# Fitting a helical minibinder to a Xylella fastidiosa repressor

The starting design was a 79-residue minibinder that laid two helices against its target, a repressor from Xylella fastidiosa.

Target sequence: MLTGEQLGRAIKQAMQLKGVTPTKMAKHFSVKAPSVYGWIKEGRISKEKLPSLWSYFSDVVGPTHWGLEAWPSGGIPAPPIKGTDITEAYHAASAATRAAVDLLLLPARQRALVLSAAPPALAGGVDLIEQYAQAAQEIRKRA

Starting binder: GRRPGETEAEARRRELREQVTLWLFAQLAKDAARLLARYRDPASGMSREDFILELIGISAAIPANVDATMDQLDALPDQ

The two are predicted to dock like this:
């Protein structure tokens, strides 16, 4: 994870990519402009604000930009181990993972019924994935 | 808000973990959506088995990435 001047440079780079000023950031984070200048110059930002900072720039940068390289999903997920028995991999997965797999493979009507009984975090996540996938398919058809 | 029996420090850490989880979920949802769109594209040739295995990999990464991010945040000095 980046700290100090390295974090400050990463913030400045993200601001350039997003096209935002220190004044706009100060307004968004409900801080005074000198605080944002301290973030940019020295990486002086409280750790409680870091997830909000990452989220604010998530349209232009990902986890690796912030030095979260220990994340397996900060880039492309590691490929599945070749030769893995798919039945064994499925049953070894968590209940939440198995539910996500099953839900995404169901027809839309059956999925809606199952989601009405699912934990809200799982249901919301599956709906979001489906919405993004539909949008991606529509873009491909129009191209 | 604090839960019964929770210190102020524990409440702050729990709330921070919730923010990390939300941020991570949004990042991985885009990757899962690209995977799903590829699987549904007849031209991709992606098998059902490959889709299931890759989706399992993405889903299994969520708890580990939340824990790794929280460990890195905990290692930072308070500022």
């Amino acid at each position: 994870m980046l700290t100090g001047e390295q974090l400050g440079r990463a913030i400045k780079q993200a601001m350039q990519l997003k096209g935002v000023t220190p004044t706009k950031m100060a307004k968004h984070f409900s801080v005074k402009a000198p605080s944002v200048y301290g973030w940019i110059k020295e990486g002086r930002i409280s750790k409680e604000k870091l997830p909000s900072l990452w989220s604010y720039f998530s349209d232009v940068v990902g986890p690796t930009h912030w030095g979260l390289e220990a994340w397996p999903s900060g880039g492309i997920p590691a490929p599945p181990i070749k030769g893995t028995d798919i039945t064994e991999a499925y049953h070894a997965a968590s209940a939440a993972t198995r539910a996500a797999v099953d839900l995404l493979l169901l027809p839309a009507r059956q999925r809606a019924l199952v989601l009405s009984a699912a934990p809200p975090a799982l249901a919301g996540g599956v709906d979001l994935i489906e919405q993004y996938a539909q949008a991606a398919q529509e873009i491909r058809k129009r191209a | 808000g604090r839960r019964p029996g929770e210190t102020e420090a524990e409440a702050r850490r729990r709330e921070l973990r919730e923010q990390v989880t939300l941020w991570l979920f949004a990042q991985l949802a885009k990757d899962a959506a690209r995977l799903l769109a590829r699987y549904r594209d007849p031209a991709s040739g992606m098998s059902r088995e490959d889709f299931i295995l890759e989706l399992i990999g993405i889903s299994a990464a969520i708890p580990a990435n939340v824990d790794a991010t929280m460990d890195q945040l905990d290692a930072l000095p308070d500022q």

The binder's first helix ran from target E48 and P51, past W54, to I129 and Y132. Its second helix covered target I86, Y90 and L105 before returning to W54, and its tail reached target K47. All structures and effects on binding described here are a prediction model's plausible guesses, not measurements.

Each mutant was made from, and compared with, the best design so far, called the template. Substitutions always refer to the binder.

## The middle of the helices

The first mutant combined A29M in the first helix with S59N in the second, where alanine had touched target L128 and serine target T97. The pair was predicted to be harmless but no help, and the template stayed. M29 lay against target I129 and N59 remained on T97, apparently an even exchange.

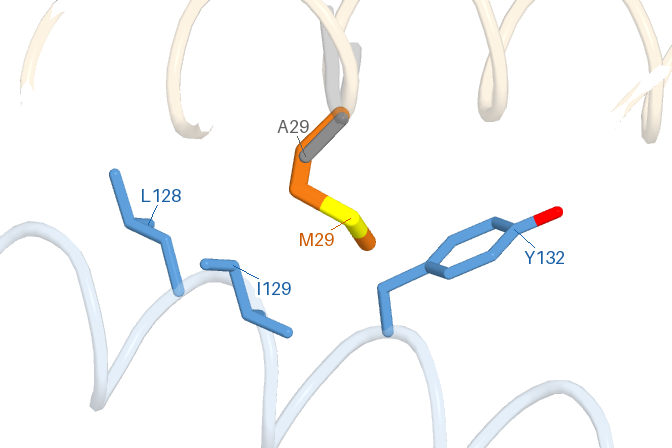
A29M near target L128, I129 and Y132, with the old binder laid onto the new pose, the old side chain gray, the new one orange and target residues blue. The close-ups each come from a single predicted structure, whose polar contacts are dashed; some don't hold up in repeat predictions, and the text doesn't count them.

A26P and I62F changed one position in each helix, neither in steady contact with the target. This mutant was expected to enhance affinity and became the template. P26 and binder F25 now met target L128, while F62 found no steady partner. Proline usually strains a helix and may have adjusted its packing here, but neither substitution was tested alone.

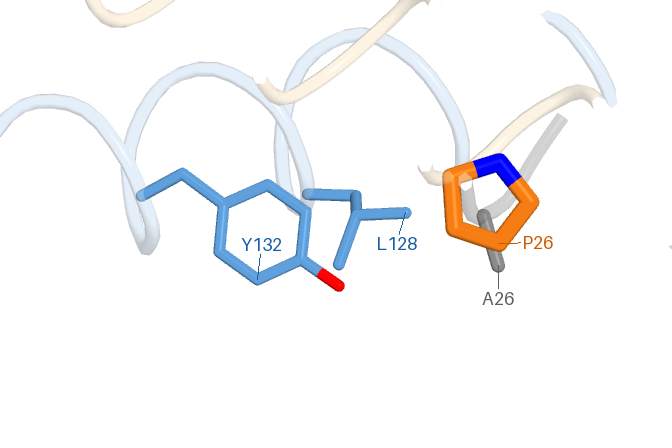
A26P beside target L128 and Y132.

## Toward the ends of the helices

L16R put a positive charge early in the first helix, where leucine had rested on target E48 and P51. It was computed to be neutral and was not kept. Arginine formed a salt bridge with E48 but left P51, so the charge pairing may only have repaid the lost packing.

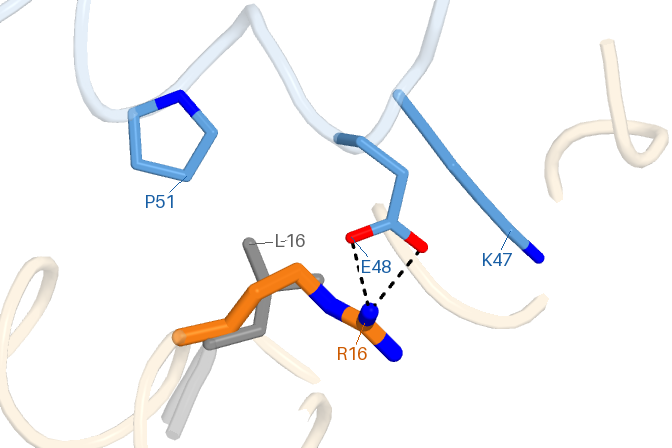
L16R with target K47, E48 and P51.

R40N came with T69S. Binder R40, ending the first helix, had paired with target E130 while lying near the like-charged R111, and binder T69 had touched target W54. The mutant was predicted to impair binding and was dropped. Neither shorter side chain held a steady contact, and the binder shifted. Those losses probably outweighed any relief from charge repulsion.

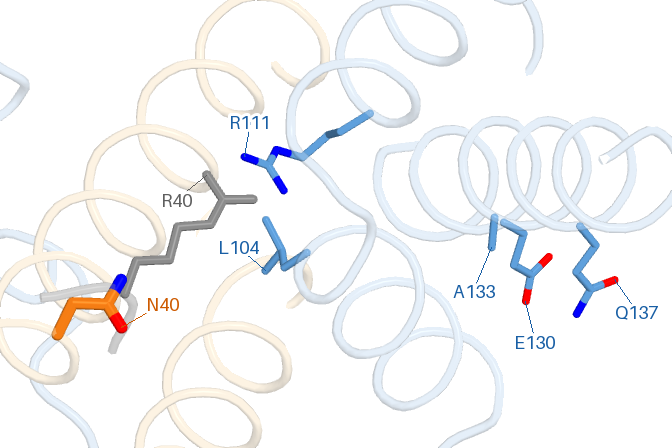
R40N among target R111, E130 and A133.

## Around target L104 and L105

I52M altered a second-helix residue that sat against target I86, V101 and L105. The mutant was expected to be a stronger binder and became the template. Methionine kept I86 and L105, and the pose moved, bringing binder E18 and L22 onto target L128 and binder F25 onto target A100. The flexible, unbranched side chain may have let the whole binder settle more comfortably.

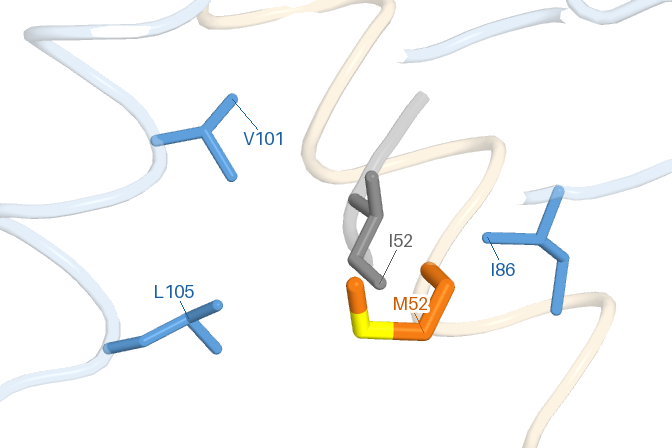
I52M against target I86, V101 and L105.

F25L shrank a first-helix side chain surrounded by target A100, L103, L104, R111, L115 and I129. It was predicted to be harmful, so phenylalanine stayed. Leucine only grazed I129, suggesting that hydrophobicity was not enough without the ring's reach and shape.

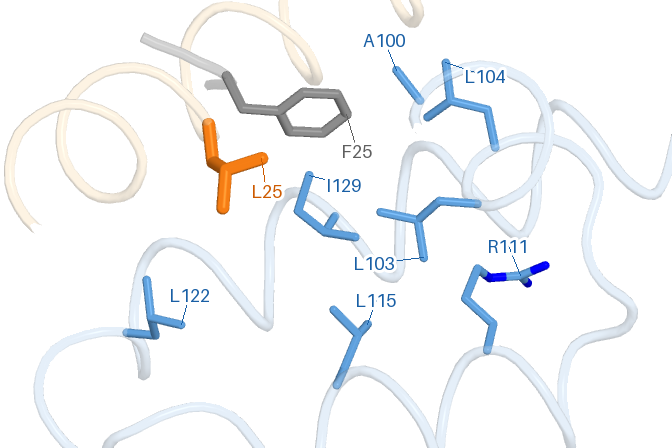
F25L among target A100, L103, L104, R111, L115 and I129.

One turn along, L28F enlarged a leucine that leaned on target L104. This was computed to be unfavorable and was set aside. The ring found no steady contact, and binder E18, L22 and F25 lost the contacts gained with M52. Its bulk probably disturbed the seating of the helix.

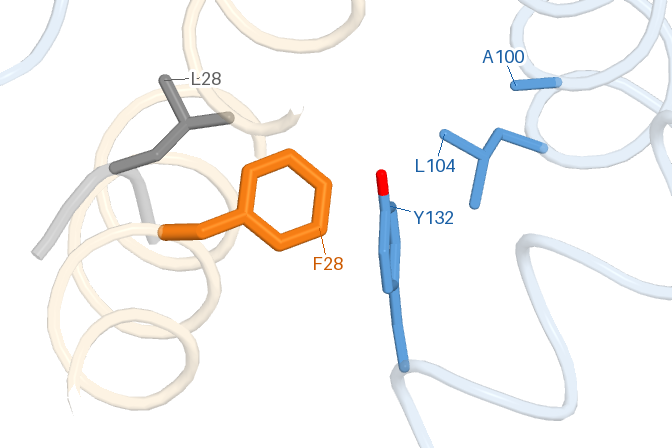
L28F near target A100, L104 and Y132.

## The W54 surface and the L103 pocket of the target

L16N and W23H made the first helix more polar. Leucine had touched target E48 and P51, and tryptophan had covered target W54, S55, P63 and L68. Together they were expected to reduce affinity greatly, and neither was kept. N16 hydrogen-bonded to the backbone of target E48, and H23 to target S58 and the backbone of W54, but H23 did not reach L68. Hydrogen bonds must compete with water, and these probably could not replace the buried nonpolar surface. Each substitution's share of the loss remained unknown.

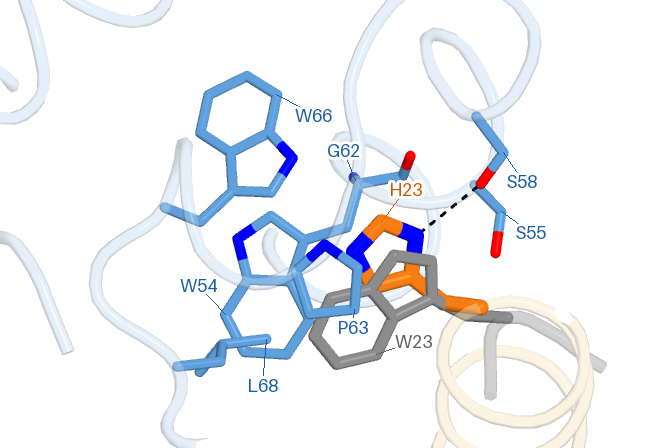
W23H with target W54, S55, S58, P63 and L68.

The next mutant paired F25W, in the pocket lined by target A100, L103, L104, R111, L115 and I129, with I56M, where isoleucine lay on target A89 and Y90. It was expected to be a weaker binder and was discarded. M56 kept the same partners, whereas W25 held only L103 and L115. A poor fit of the larger ring seemed the likelier cause, though methionine may have contributed.

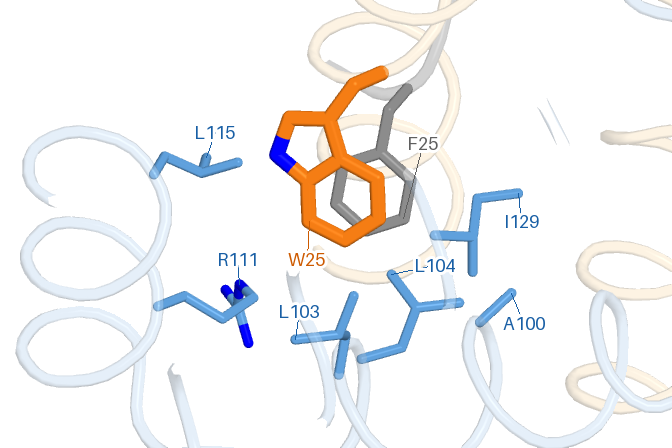
F25W among target A100, L103, L104, L115 and I129.

G57L and L73N both fell in the second helix. Glycine had just brushed target P77, while leucine had nestled among target M1, L50 and W54, its backbone bonded to K47. The pair was predicted to be harmful, leaving the template unchanged. L57 made only glancing contact, and N73 kept W54 and bonded to the K47 backbone but lost M1 and L50. An amide was probably a poor match for that nonpolar patch.

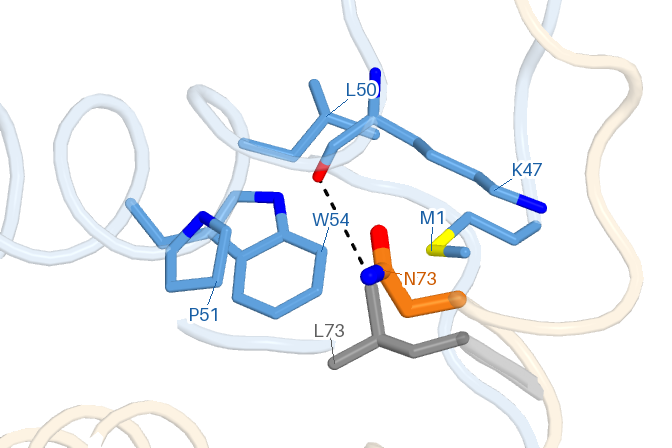
L73N with target M1, K47, L50 and W54.

T69Y placed a large ring where threonine had met target W54. It was predicted to leave binding about the same and was not adopted. Tyrosine lay on target L68 and P72 instead, hydrogen-bonding to the backbone of E69 and W71. These gains may simply have offset leaving W54.

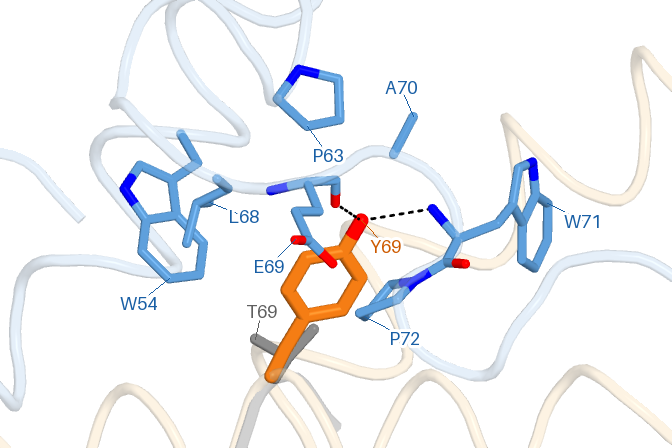
T69Y near target W54, L68, E69, W71 and P72.

## Charged target residues R111 and E48

A29E introduced an acid into the first helix, where alanine had scarcely reached target L104 and R111. It was predicted to improve binding and joined the template. Glutamate lay along R111 and formed a salt bridge with it, the likely source of the gain. The earlier methionine at this position had been tried in a different pose, facing target I129.

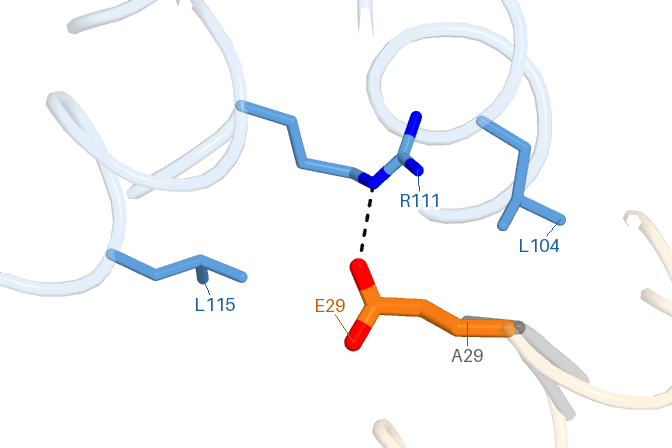
A29E beside target L104, R111 and L115.

L16R was then tried on this template, where leucine still touched target E48 and P51. Again it was computed to make little difference, and leucine stayed. Arginine paired with E48, but losing P51 and approaching the positive target K47 plausibly cancelled the benefit.

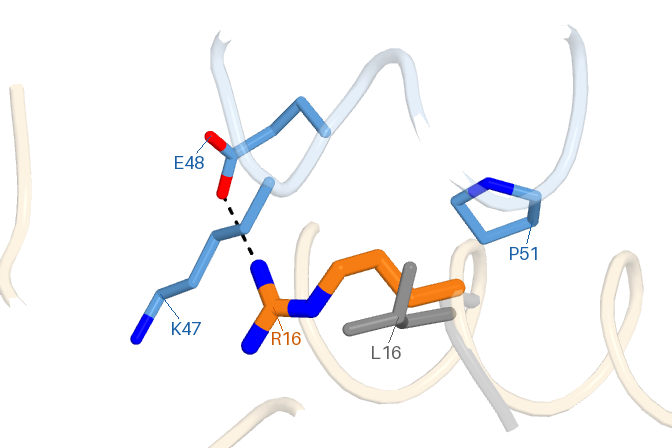
L16R beside target K47, E48 and P51.

## Around the target's W71 loop

P26A restored the starting alanine, and D31I replaced an acid farther along the first helix. Neither outgoing residue had a steady target contact in this template. The combination was computed to be favorable, and both were carried forward. A26 remained without a partner, while I31 rested on target W71, G74 and G75, and binder W23 gained target W66 and a hydrogen bond to S58. Nonpolar contact with the loop, a more regular helix without proline, or both could explain the gain.

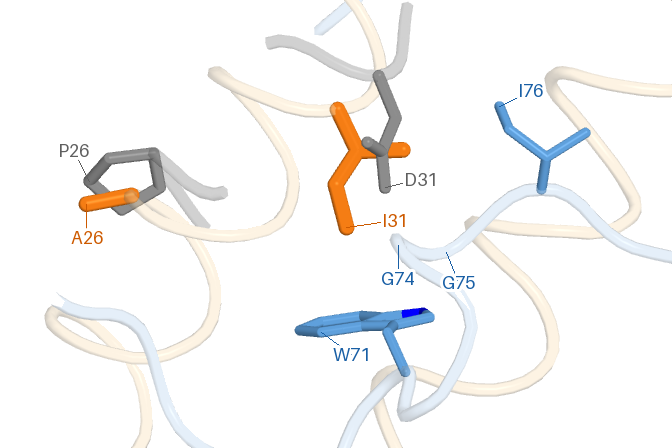
D31I and P26A, with target W71, G74, G75 and I76.

I58V trimmed a second-helix residue whose backbone was hydrogen-bonded to target W71. It was predicted to be harmless, without displacing the template. Valine kept that bond, which needs no particular side chain, and touched target G75 and P77 to no evident advantage.

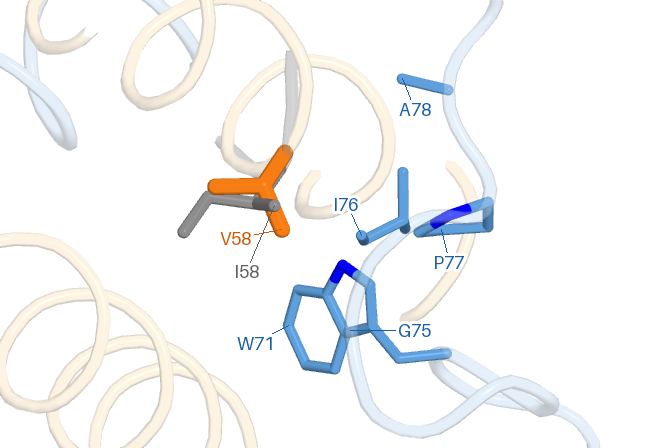
I58V near target W71, G75 and P77.

Next door, S59P replaced a serine that only skimmed target T97, A100, V101 and L104. It was expected to reduce affinity and was rejected. Proline sat more firmly against those residues, but binder W23, E29 and I31 lost target W66, L104 and W71, respectively. Lacking a backbone NH, proline may have distorted the helix at the expense of contacts elsewhere.

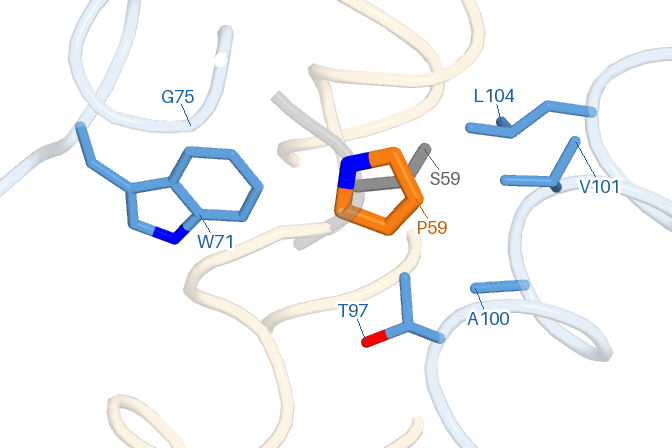
S59P among target T97, A100, V101 and L104.

W23F and I31A made two side chains smaller. Tryptophan had covered target W54, S55, P63, W66 and L68 and bonded to S58, while isoleucine had touched target W71, G74 and G75. The pair was computed to be neutral and was not retained. F23 preserved most of the ring's packing, whereas A31 lost hold of the loop. Unless opposing effects cancelled, neither the tryptophan's hydrogen bond nor the isoleucine's contacts were essential.

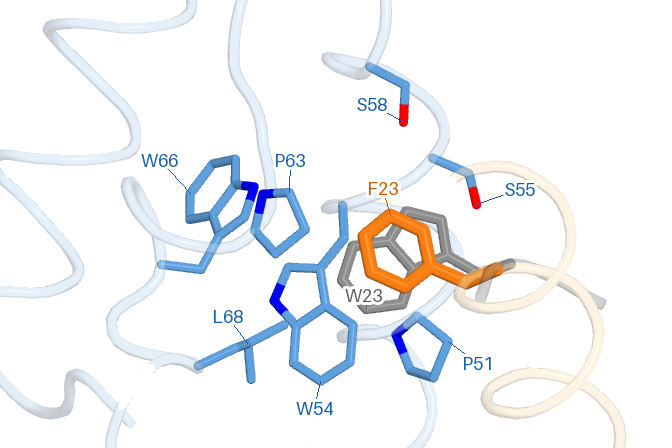
W23F with target W54, S58, P63, W66 and L68.

I58M put a longer side chain on the residue whose backbone bonded to target W71. Predicted binding was essentially unchanged, and isoleucine stayed. Methionine kept the bond and reached target P77, suggesting, as valine had, some freedom in side-chain shape here.

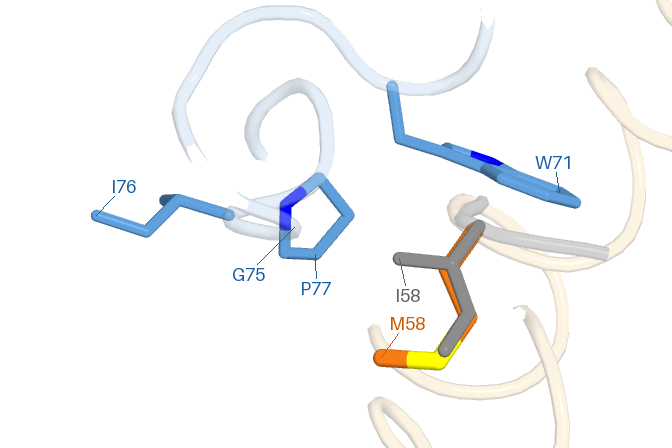
I58M near target W71, G75, I76 and P77.

## The interface as a whole

The best design carried A29E, D31I, I52M and I62F, and was expected to be a far stronger binder than the start. Its interface was modelled with confidence, and binder F62, initially without a steady partner, now touched target W71, A100 and I129.

Best binder: GRRPGETEAEARRRELREQVTLWLFAQLEKIAARLLARYRDPASGMSREDFMLELIGISAAFPANVDATMDQLDALPDQ

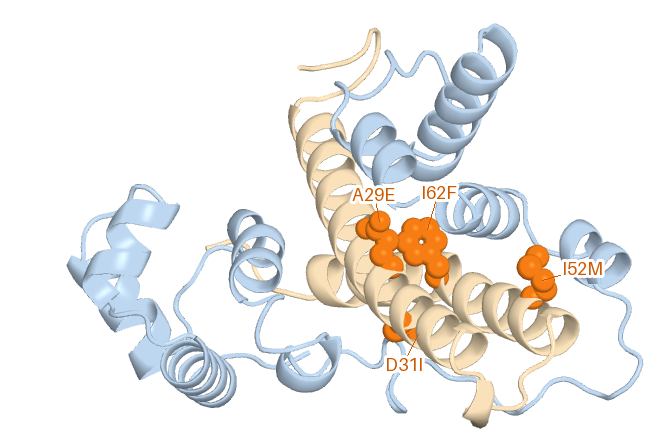
The whole final complex, with the target pale blue, the binder pale orange and the side chains that differ from the start as orange spheres.

For this target, the predictions favored well-sized nonpolar side chains. On the binder's first helix, that meant phenylalanine at 25 in the target's L103 pocket, leucine at 28 against target L104, and tryptophan or phenylalanine at 23 over target W54 and P63. On the second, it meant methionine at 52 against target I86 and L105, and probably leucine at 73 beside target M1 and L50. The clearest polar gain came from glutamate at 29, opposite target R111. Support for binder I31 and F62 was less direct, since each arrived with another substitution, and position 58 accepted several nonpolar shapes.

The predictions argued against resizing binder F25, placing a ring at 28 or putting proline at 59. Less certainly, because they were tried in pairs, they also disfavored polar replacements at 23 and 73, even when these added hydrogen bonds.